Engineer: The site on small ribosomal subunit protein uS10, from candidate phyla bacteria, sets hydrophobic strand and loop residues beside a group of arginines and lysines. A binder has to cover a greasy surface while accommodating charges that prefer water.

The target is: MFLHSCICSLQFMPKGRIRVRLKAYDARIIDACCQQILDTAIRTGAKVIGPVPLPTDKQHFNVARSPFTDKDSREDFMIKTHKRLIDIVEPTDKTIDQLMHLELPAGVDIEIKM

The starting minibinder, 69 residues long, is: SRYTRRLMAAESADAMIRVLRRIRRDVPEMRDTAEMSIDAILEEPGSDIVRALRRFAIRRLREVEAANQ

In silico complex, binder last:
Amino acid sequence: MFLHSCICSLQFMPKGRIRVRLKAYDARIIDACCQQILDTAIRTGAKVIGPVPLPTDKQHFNVARSPFTDKDSREDFMIKTHKRLIDIVEPTDKTIDQLMHLELPAGVDIEIKM
Amino acid sequence: SRYTRRLMAAESADAMIRVLRRIRRDVPEMRDTAEMSIDAILEEPGSDIVRALRRFAIRRLREVEAANQ
Repeated sequence: MFLHSCICSLQFMPKGRIRVRLKAYDARIIDACCQQILDTAIRTGAKVIGPVPLPTDKQHFNVARSPFTDKDSREDFMIKTHKRLIDIVEPTDKTIDQLMHLELPAGVDIEIKM
Repeated sequence: SRYTRRLMAAESADAMIRVLRRIRRDVPEMRDTAEMSIDAILEEPGSDIVRALRRFAIRRLREVEAANQ
């Protein structure tokens, strides 16, 4: 007599998420990078939240153009650091692997937390 | 909708977190958005981040409400 009870009703809903913070000086570059990350996550079956445009950091500098000029030839410089936030919800192992090997444009600083 | 009105009325980080927690509880389609937004505000509180997340949350809420039509 053979009794089989194949009861595998373990519904496990992992709450894992990957938080990706992006910073760049060029808005076009950061947006392209965001699109690559979003496409990769969606293609691998993960759910994405974002990209959220976080506040842009602005820094002002006033520098002398030349030390030998009787009238200071001064220039105002403003450096904008654009920021984006992306959450990837329930990433698969494939999602993580593809993100780790993704080639991103130069000029984007990326911080990933799991 | 009433959640859109509450999001627009929230002026501080604490108020926004309270509204987002209510949305997280009451609107399942918004749970992940609300969780992300709460965590982001707690990590970096400020009026600029609250405004950015309000705009994002309202957009998501309108998309959810349109899908339910």

How do they meet?

Analyst: The structures and outcomes here are computed predictions, plausible but unconfirmed by measurement. The binder's helix 3 and the following loop mostly face the target's strands, while helix 4 lies along the target loop from Gly50 to Pro55. Each round is compared with the reference, meaning the best design so far.

Engineer: What happens with M36K and E43Q, both in helix 3?

Analyst: The pair is predicted to be severely damaging. In the reference, Met36 rests against target Ile49, Val52, Leu85 and Asp87, and Glu43 forms salt bridges with target Arg21 and Lys113. The variant cannot be placed reliably. Burying a lysine or neutralizing the glutamate could each be responsible.

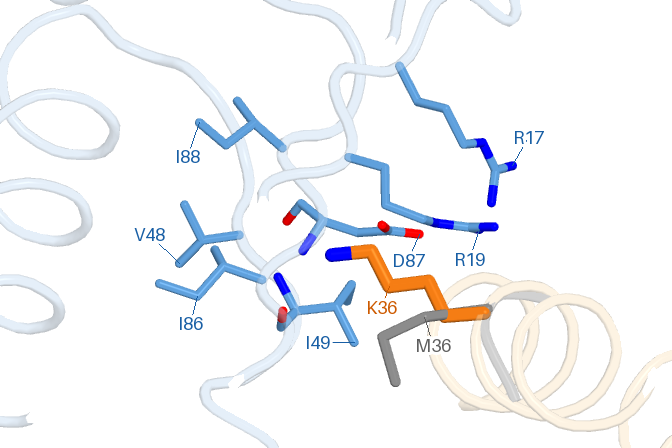
M36K overlaid on the earlier pose near target Arg19, Ile49 and Asp87, with the old side chain gray, the new one orange and target residues blue. In every panel, a dashed line is a polar contact in that particular model; some don't hold up in repeat predictions, and the text doesn't count them.

Engineer: And D32T, in the same helix?

Analyst: It scores below the reference. Asp32 pairs with target Lys47 and lies against target Ile49 and Val89. Threonine leaves the pose uncertain, plausibly because a neutral side chain cannot replace that salt bridge.

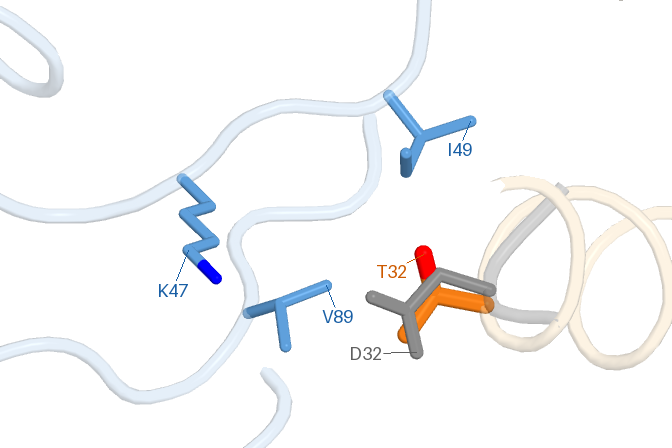
D32T with target Lys47, Ile49 and Val89.

Engineer: What about I49T, in the binder's helix 4?

Analyst: It is predicted to be advantageous and becomes the reference. The isoleucine leans on target Leu54, whereas threonine only grazes target Pro55. Binder Asp39 also settles against target Arg19. A smaller, more polar residue may let the helices seat more comfortably.

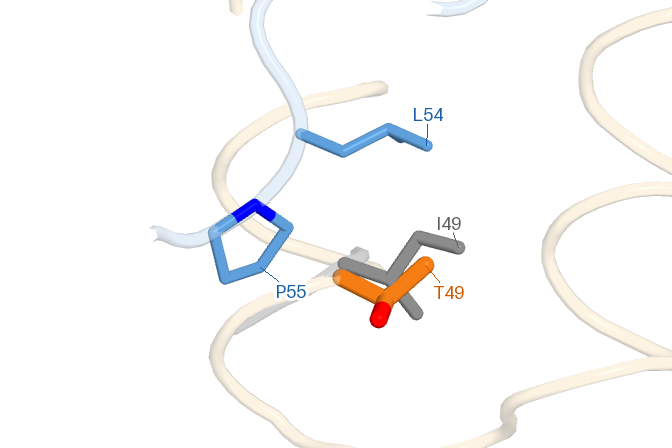
Binder I49T with target Leu54 and Pro55.

Engineer: How do D39Q in helix 3 and L53D in helix 4 fare together?

Analyst: That variant is predicted to bind far worse. Asp39 has salt bridges to target Arg17 and Arg19, and Leu53 brushes target Val52; afterwards, no dependable pose emerges. Lost charge pairing and a carboxylate beside a hydrophobic loop are both plausible causes.

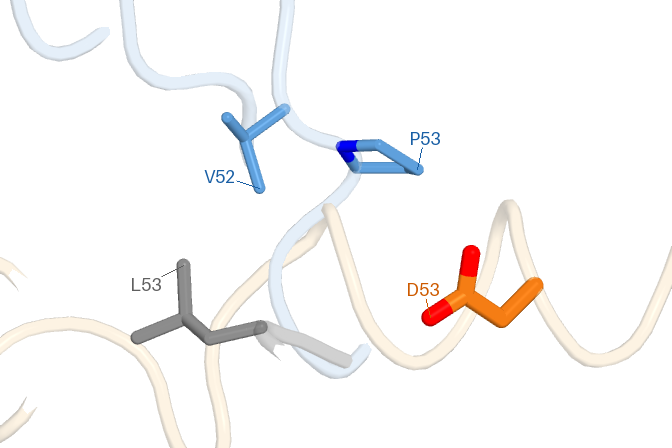
L53D overlaid on the earlier pose, with target Val52 and Pro53.

Engineer: And L53V alone?

Analyst: It scores below the reference. Valine loses leucine's light contact with target Val52, although binder Met36 gains one with target Ile86. The shorter side chain may lack reach, and its beta branching generally suits helices less well.

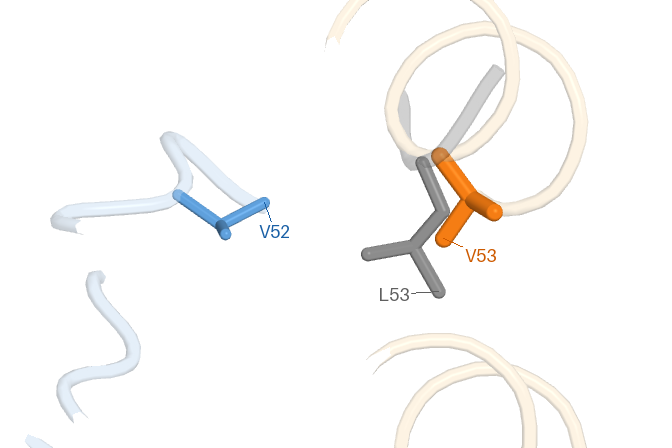
L53V with target Val52.

Engineer: What does T49E do?

Analyst: It is predicted to be tolerated, scoring about level, so Thr49 stays. Glutamate exchanges the faint touch on target Pro55 for a salt bridge to Arg21 and contact with Leu54. Target Arg19 gains a backbone hydrogen bond from binder Met36 and pairs with Glu43 instead of Asp39, while binder Glu44 loses target Lys83. The gains and losses seem to cancel.

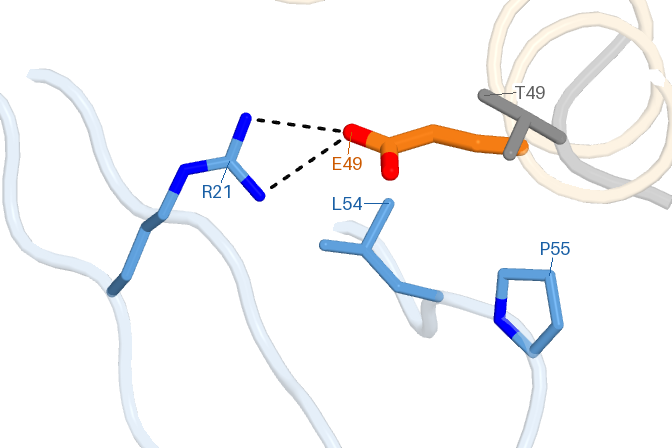
T49E with target Arg21, Leu54 and Pro55.

Engineer: How about E44W, in the loop after helix 3?

Analyst: This substitution is predicted to be damaging. Glu44 bridges to target Arg21 and Lys83, despite sitting near the negative Asp57. Tryptophan lies against target Arg21 and Leu54 instead. Removing the repulsion and adding surface apparently do not repay the lost salt bridges.

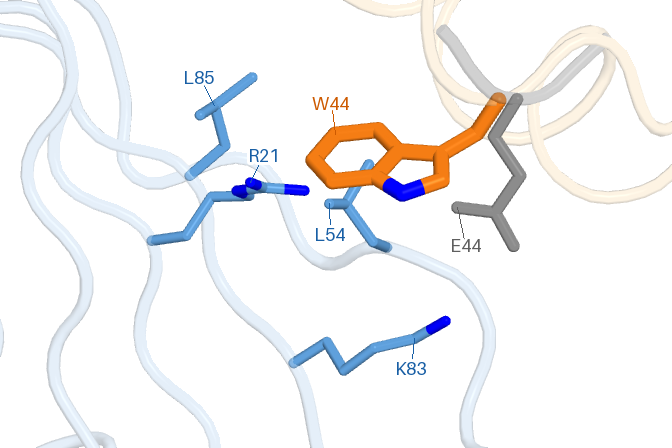
E44W with target Arg21, Leu54, Lys83 and Leu85.

Engineer: What comes of T49A?

Analyst: The variant is predicted to bind worse. Alanine skims target Pro55 just as threonine does, so the contacts do not explain the difference.

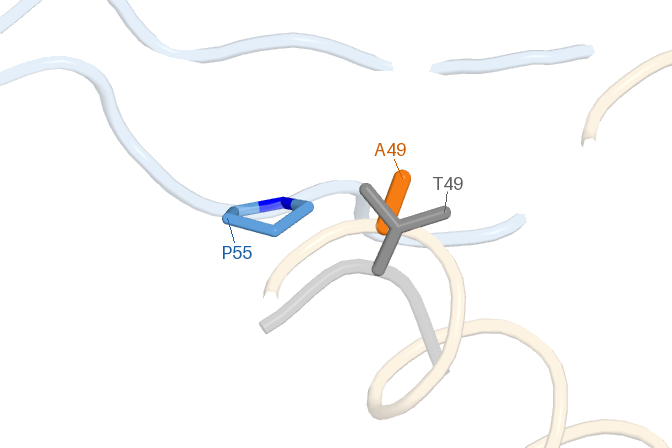
T49A with target Pro55.

Engineer: And D32V?

Analyst: It scores far below the reference, with no trustworthy pose. Valine might suit target Ile49 and Val89, but it cannot pair with Lys47 as aspartate does. Taken with threonine, this suggests that the charge matters, though both replacements also bring beta branching into the helix.

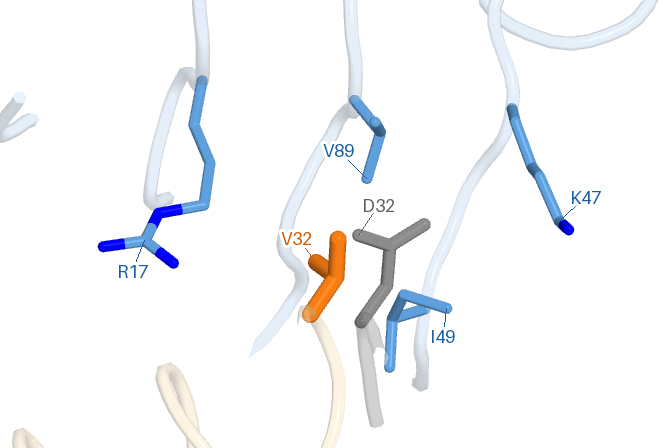
D32V with target Arg17, Lys47, Ile49 and Val89.

Engineer: What is the effect of A40G, in helix 3?

Analyst: It is predicted to be damaging. Alanine's methyl group just reaches target Arg19 and Leu85, while glycine holds no lasting contact. The added flexibility may also loosen the helix.

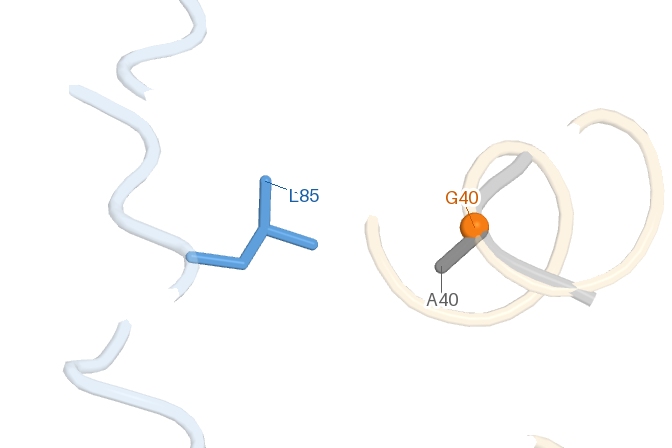
A40G with target Leu85.

Engineer: This round combines E43W with F56Y, in helix 4. How does it fare?

Analyst: It is predicted to bind much worse. The reference has Glu43 paired with target Arg21 and Lys113, and Phe56 covering target Ile49, Gly50 and Val52. The variant's placement is unresolved. It loses a charge and brings a hydroxyl to a nonpolar patch, and their effects cannot be separated here.

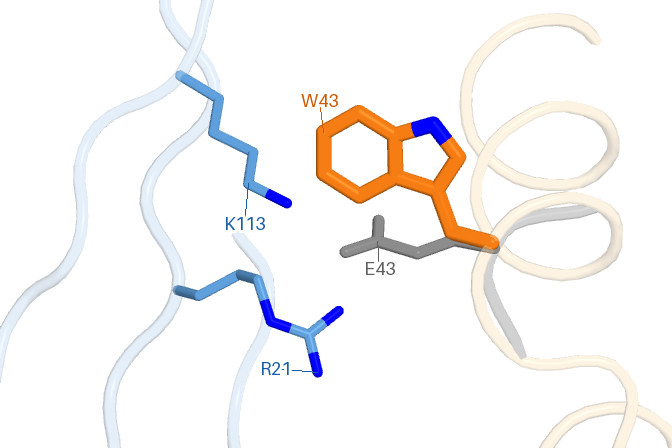
E43W overlaid on the earlier pose, with target Arg21 and Lys113.

Engineer: What about A15E, in helix 2?

Analyst: It scores above the reference and is carried forward alongside I49T. Neither alanine nor glutamate makes a persistent contact with the target, so the interface offers no explanation.

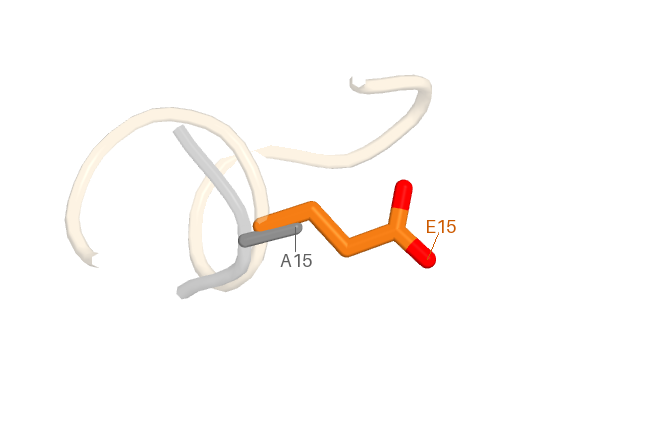
A15E, with no target residue near enough to draw.

Engineer: And R31A in helix 3 with R60A in helix 4?

Analyst: Together they are predicted to be advantageous, and both join the reference. Arg31 has no stable target contact, Arg60 sits near the likewise positive target Lys47, and neither alanine engages the target. Relief of repulsion is a reasonable inference, but neither substitution is tested alone.

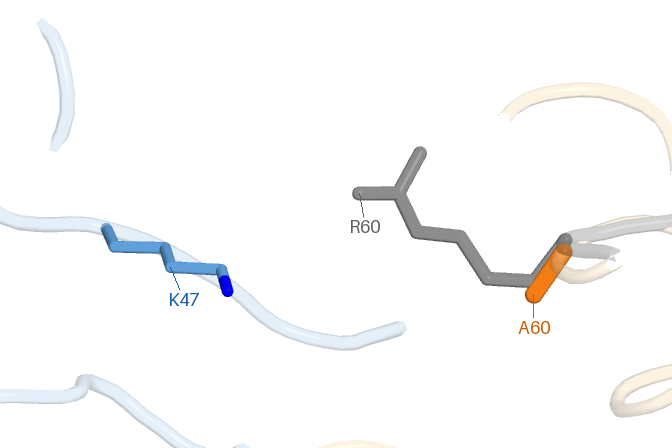
R60A with target Lys47.

Engineer: What follows from M36E with F56A?

Analyst: The variant scores far below the reference and has no reliable pose. Met36 and Phe56 both normally cover target Ile49 and Val52. Putting a charge at one and removing the ring at the other probably dismantles the hydrophobic center, though the share of each is unknown.

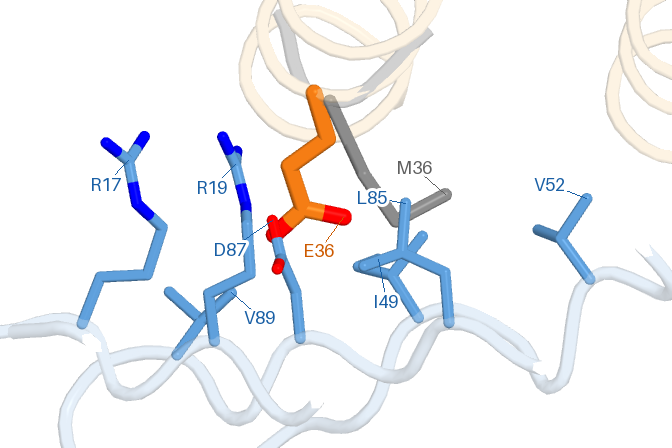
M36E overlaid on the earlier pose, with target Ile49, Val52, Leu85 and Asp87.

Engineer: And M36W by itself?

Analyst: It is predicted to be highly damaging, again leaving the pose uncertain. Hydrophobicity alone seems insufficient: flexible methionine fits among target Ile49, Val52, Leu85 and Asp87, where a rigid indole may not.

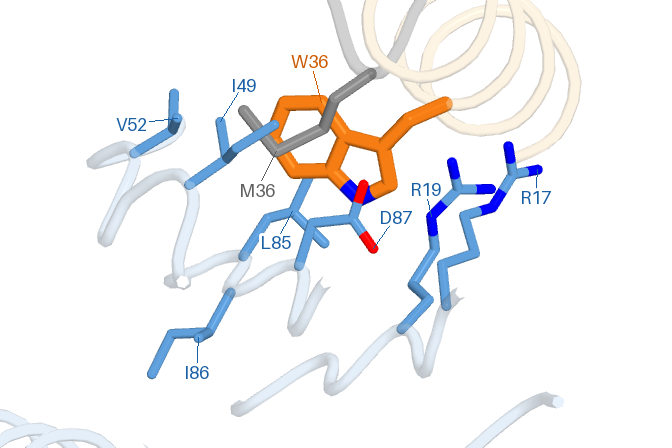
M36W with target Ile49, Val52, Leu85 and Asp87.

Engineer: How does M36Y do with E44W?

Analyst: The combination is predicted to bind far worse. Tyr36 keeps methionine's partners, adds target Gly50 and Ile86, and hydrogen bonds to the backbone of target Val52 and Leu85. Binder Glu35 also pairs with target Arg17. Trp44 gives up the bridge to target Lys83 to lie on Arg21 and Leu54. E44W is unfavorable alone in an earlier round, so tyrosine's part is unclear, but its extra contacts do not rescue the pair.

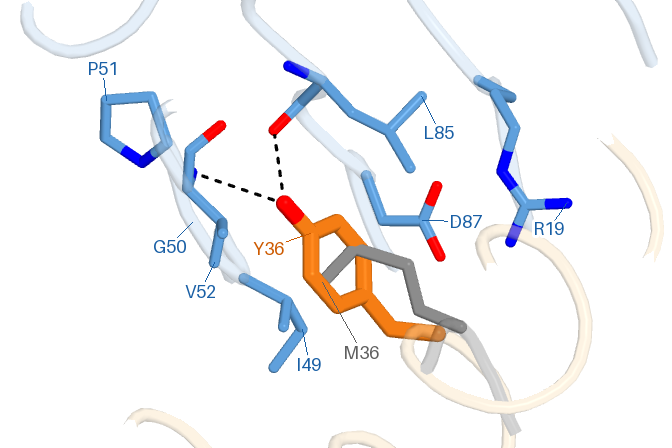
M36Y with target Ile49, Gly50, Val52, Leu85 and Asp87.

Engineer: What about T49W?

Analyst: It scores far below the reference. Tryptophan presses on target Leu54 and Pro55, where threonine hardly reaches Pro55. Binder Ser47 and Ala52 also meet that proline, and Met36 meets target Ile86. However, Asp32 no longer rests against target Val89, nor Asp39 against target Arg19. The bulk may shift the binder at the expense of helix 3.

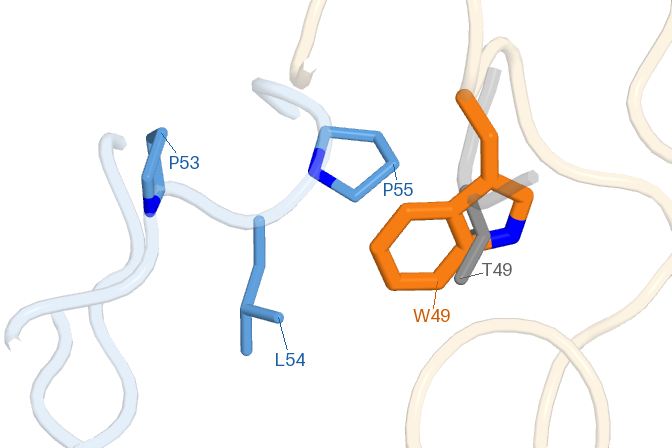
T49W with target Pro53, Leu54 and Pro55.

Engineer: And I41V, in helix 3, with F56Y?

Analyst: The pair is predicted to be strongly damaging. Position 41 has no steady target partner either way. Tyr56 keeps target Val52 but leaves Ile49 and Gly50 for Pro53. Binder Thr49 and Ala52 settle onto target Pro55, while Asp32 loses target Val89. The hydroxyl may displace the ring, though an effect of Val41 on the fold cannot be excluded.

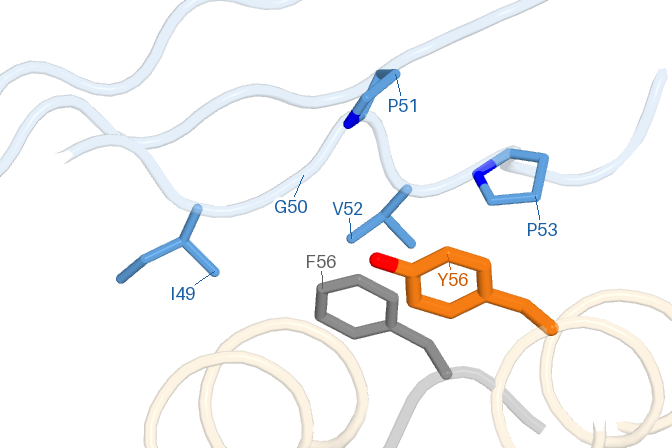
F56Y with target Ile49, Gly50, Pro51, Val52 and Pro53.

Engineer: Which design comes out best overall?

Analyst: The one carrying A15E, R31A, I49T and R60A. It scores far above the start, and its interface is predicted with confidence.

Its sequence is: SRYTRRLMAAESADEMIRVLRRIRRDVPEMADTAEMSIDAILEEPGSDTVRALRRFAIRALREVEAANQ

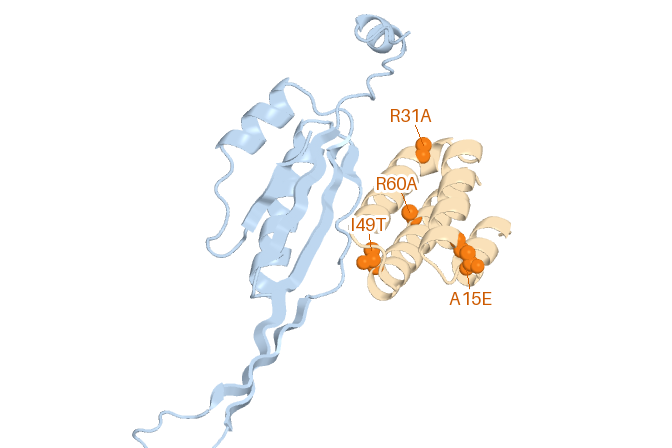
The final complex, with the target pale blue, the binder pale orange and side chains that differ from the start as orange spheres.

Engineer: So what does this target want from a binder?

Analyst: The predictions favor a hydrophobic center flanked by acids. Flexible Met36 and nonpolar Phe56 cover target Ile49 and Val52, supported by Leu53 and Ala40. Around them, Asp32 pairs with target Lys47, Asp39 with Arg19, Glu43 with Arg21 and Lys113, and Glu44 with Lys83. The evidence for binder positions 39, 43 and 56 is less direct, since they change only in combinations.

At binder position 49, the predictions favor a polar residue of moderate size, threonine or glutamate, and it may help to keep positive charge away from target Lys47. They argue against neutralizing the paired acids, placing charge or bulky rings at position 36, and using tryptophan at positions 44 or 49 for extra contact.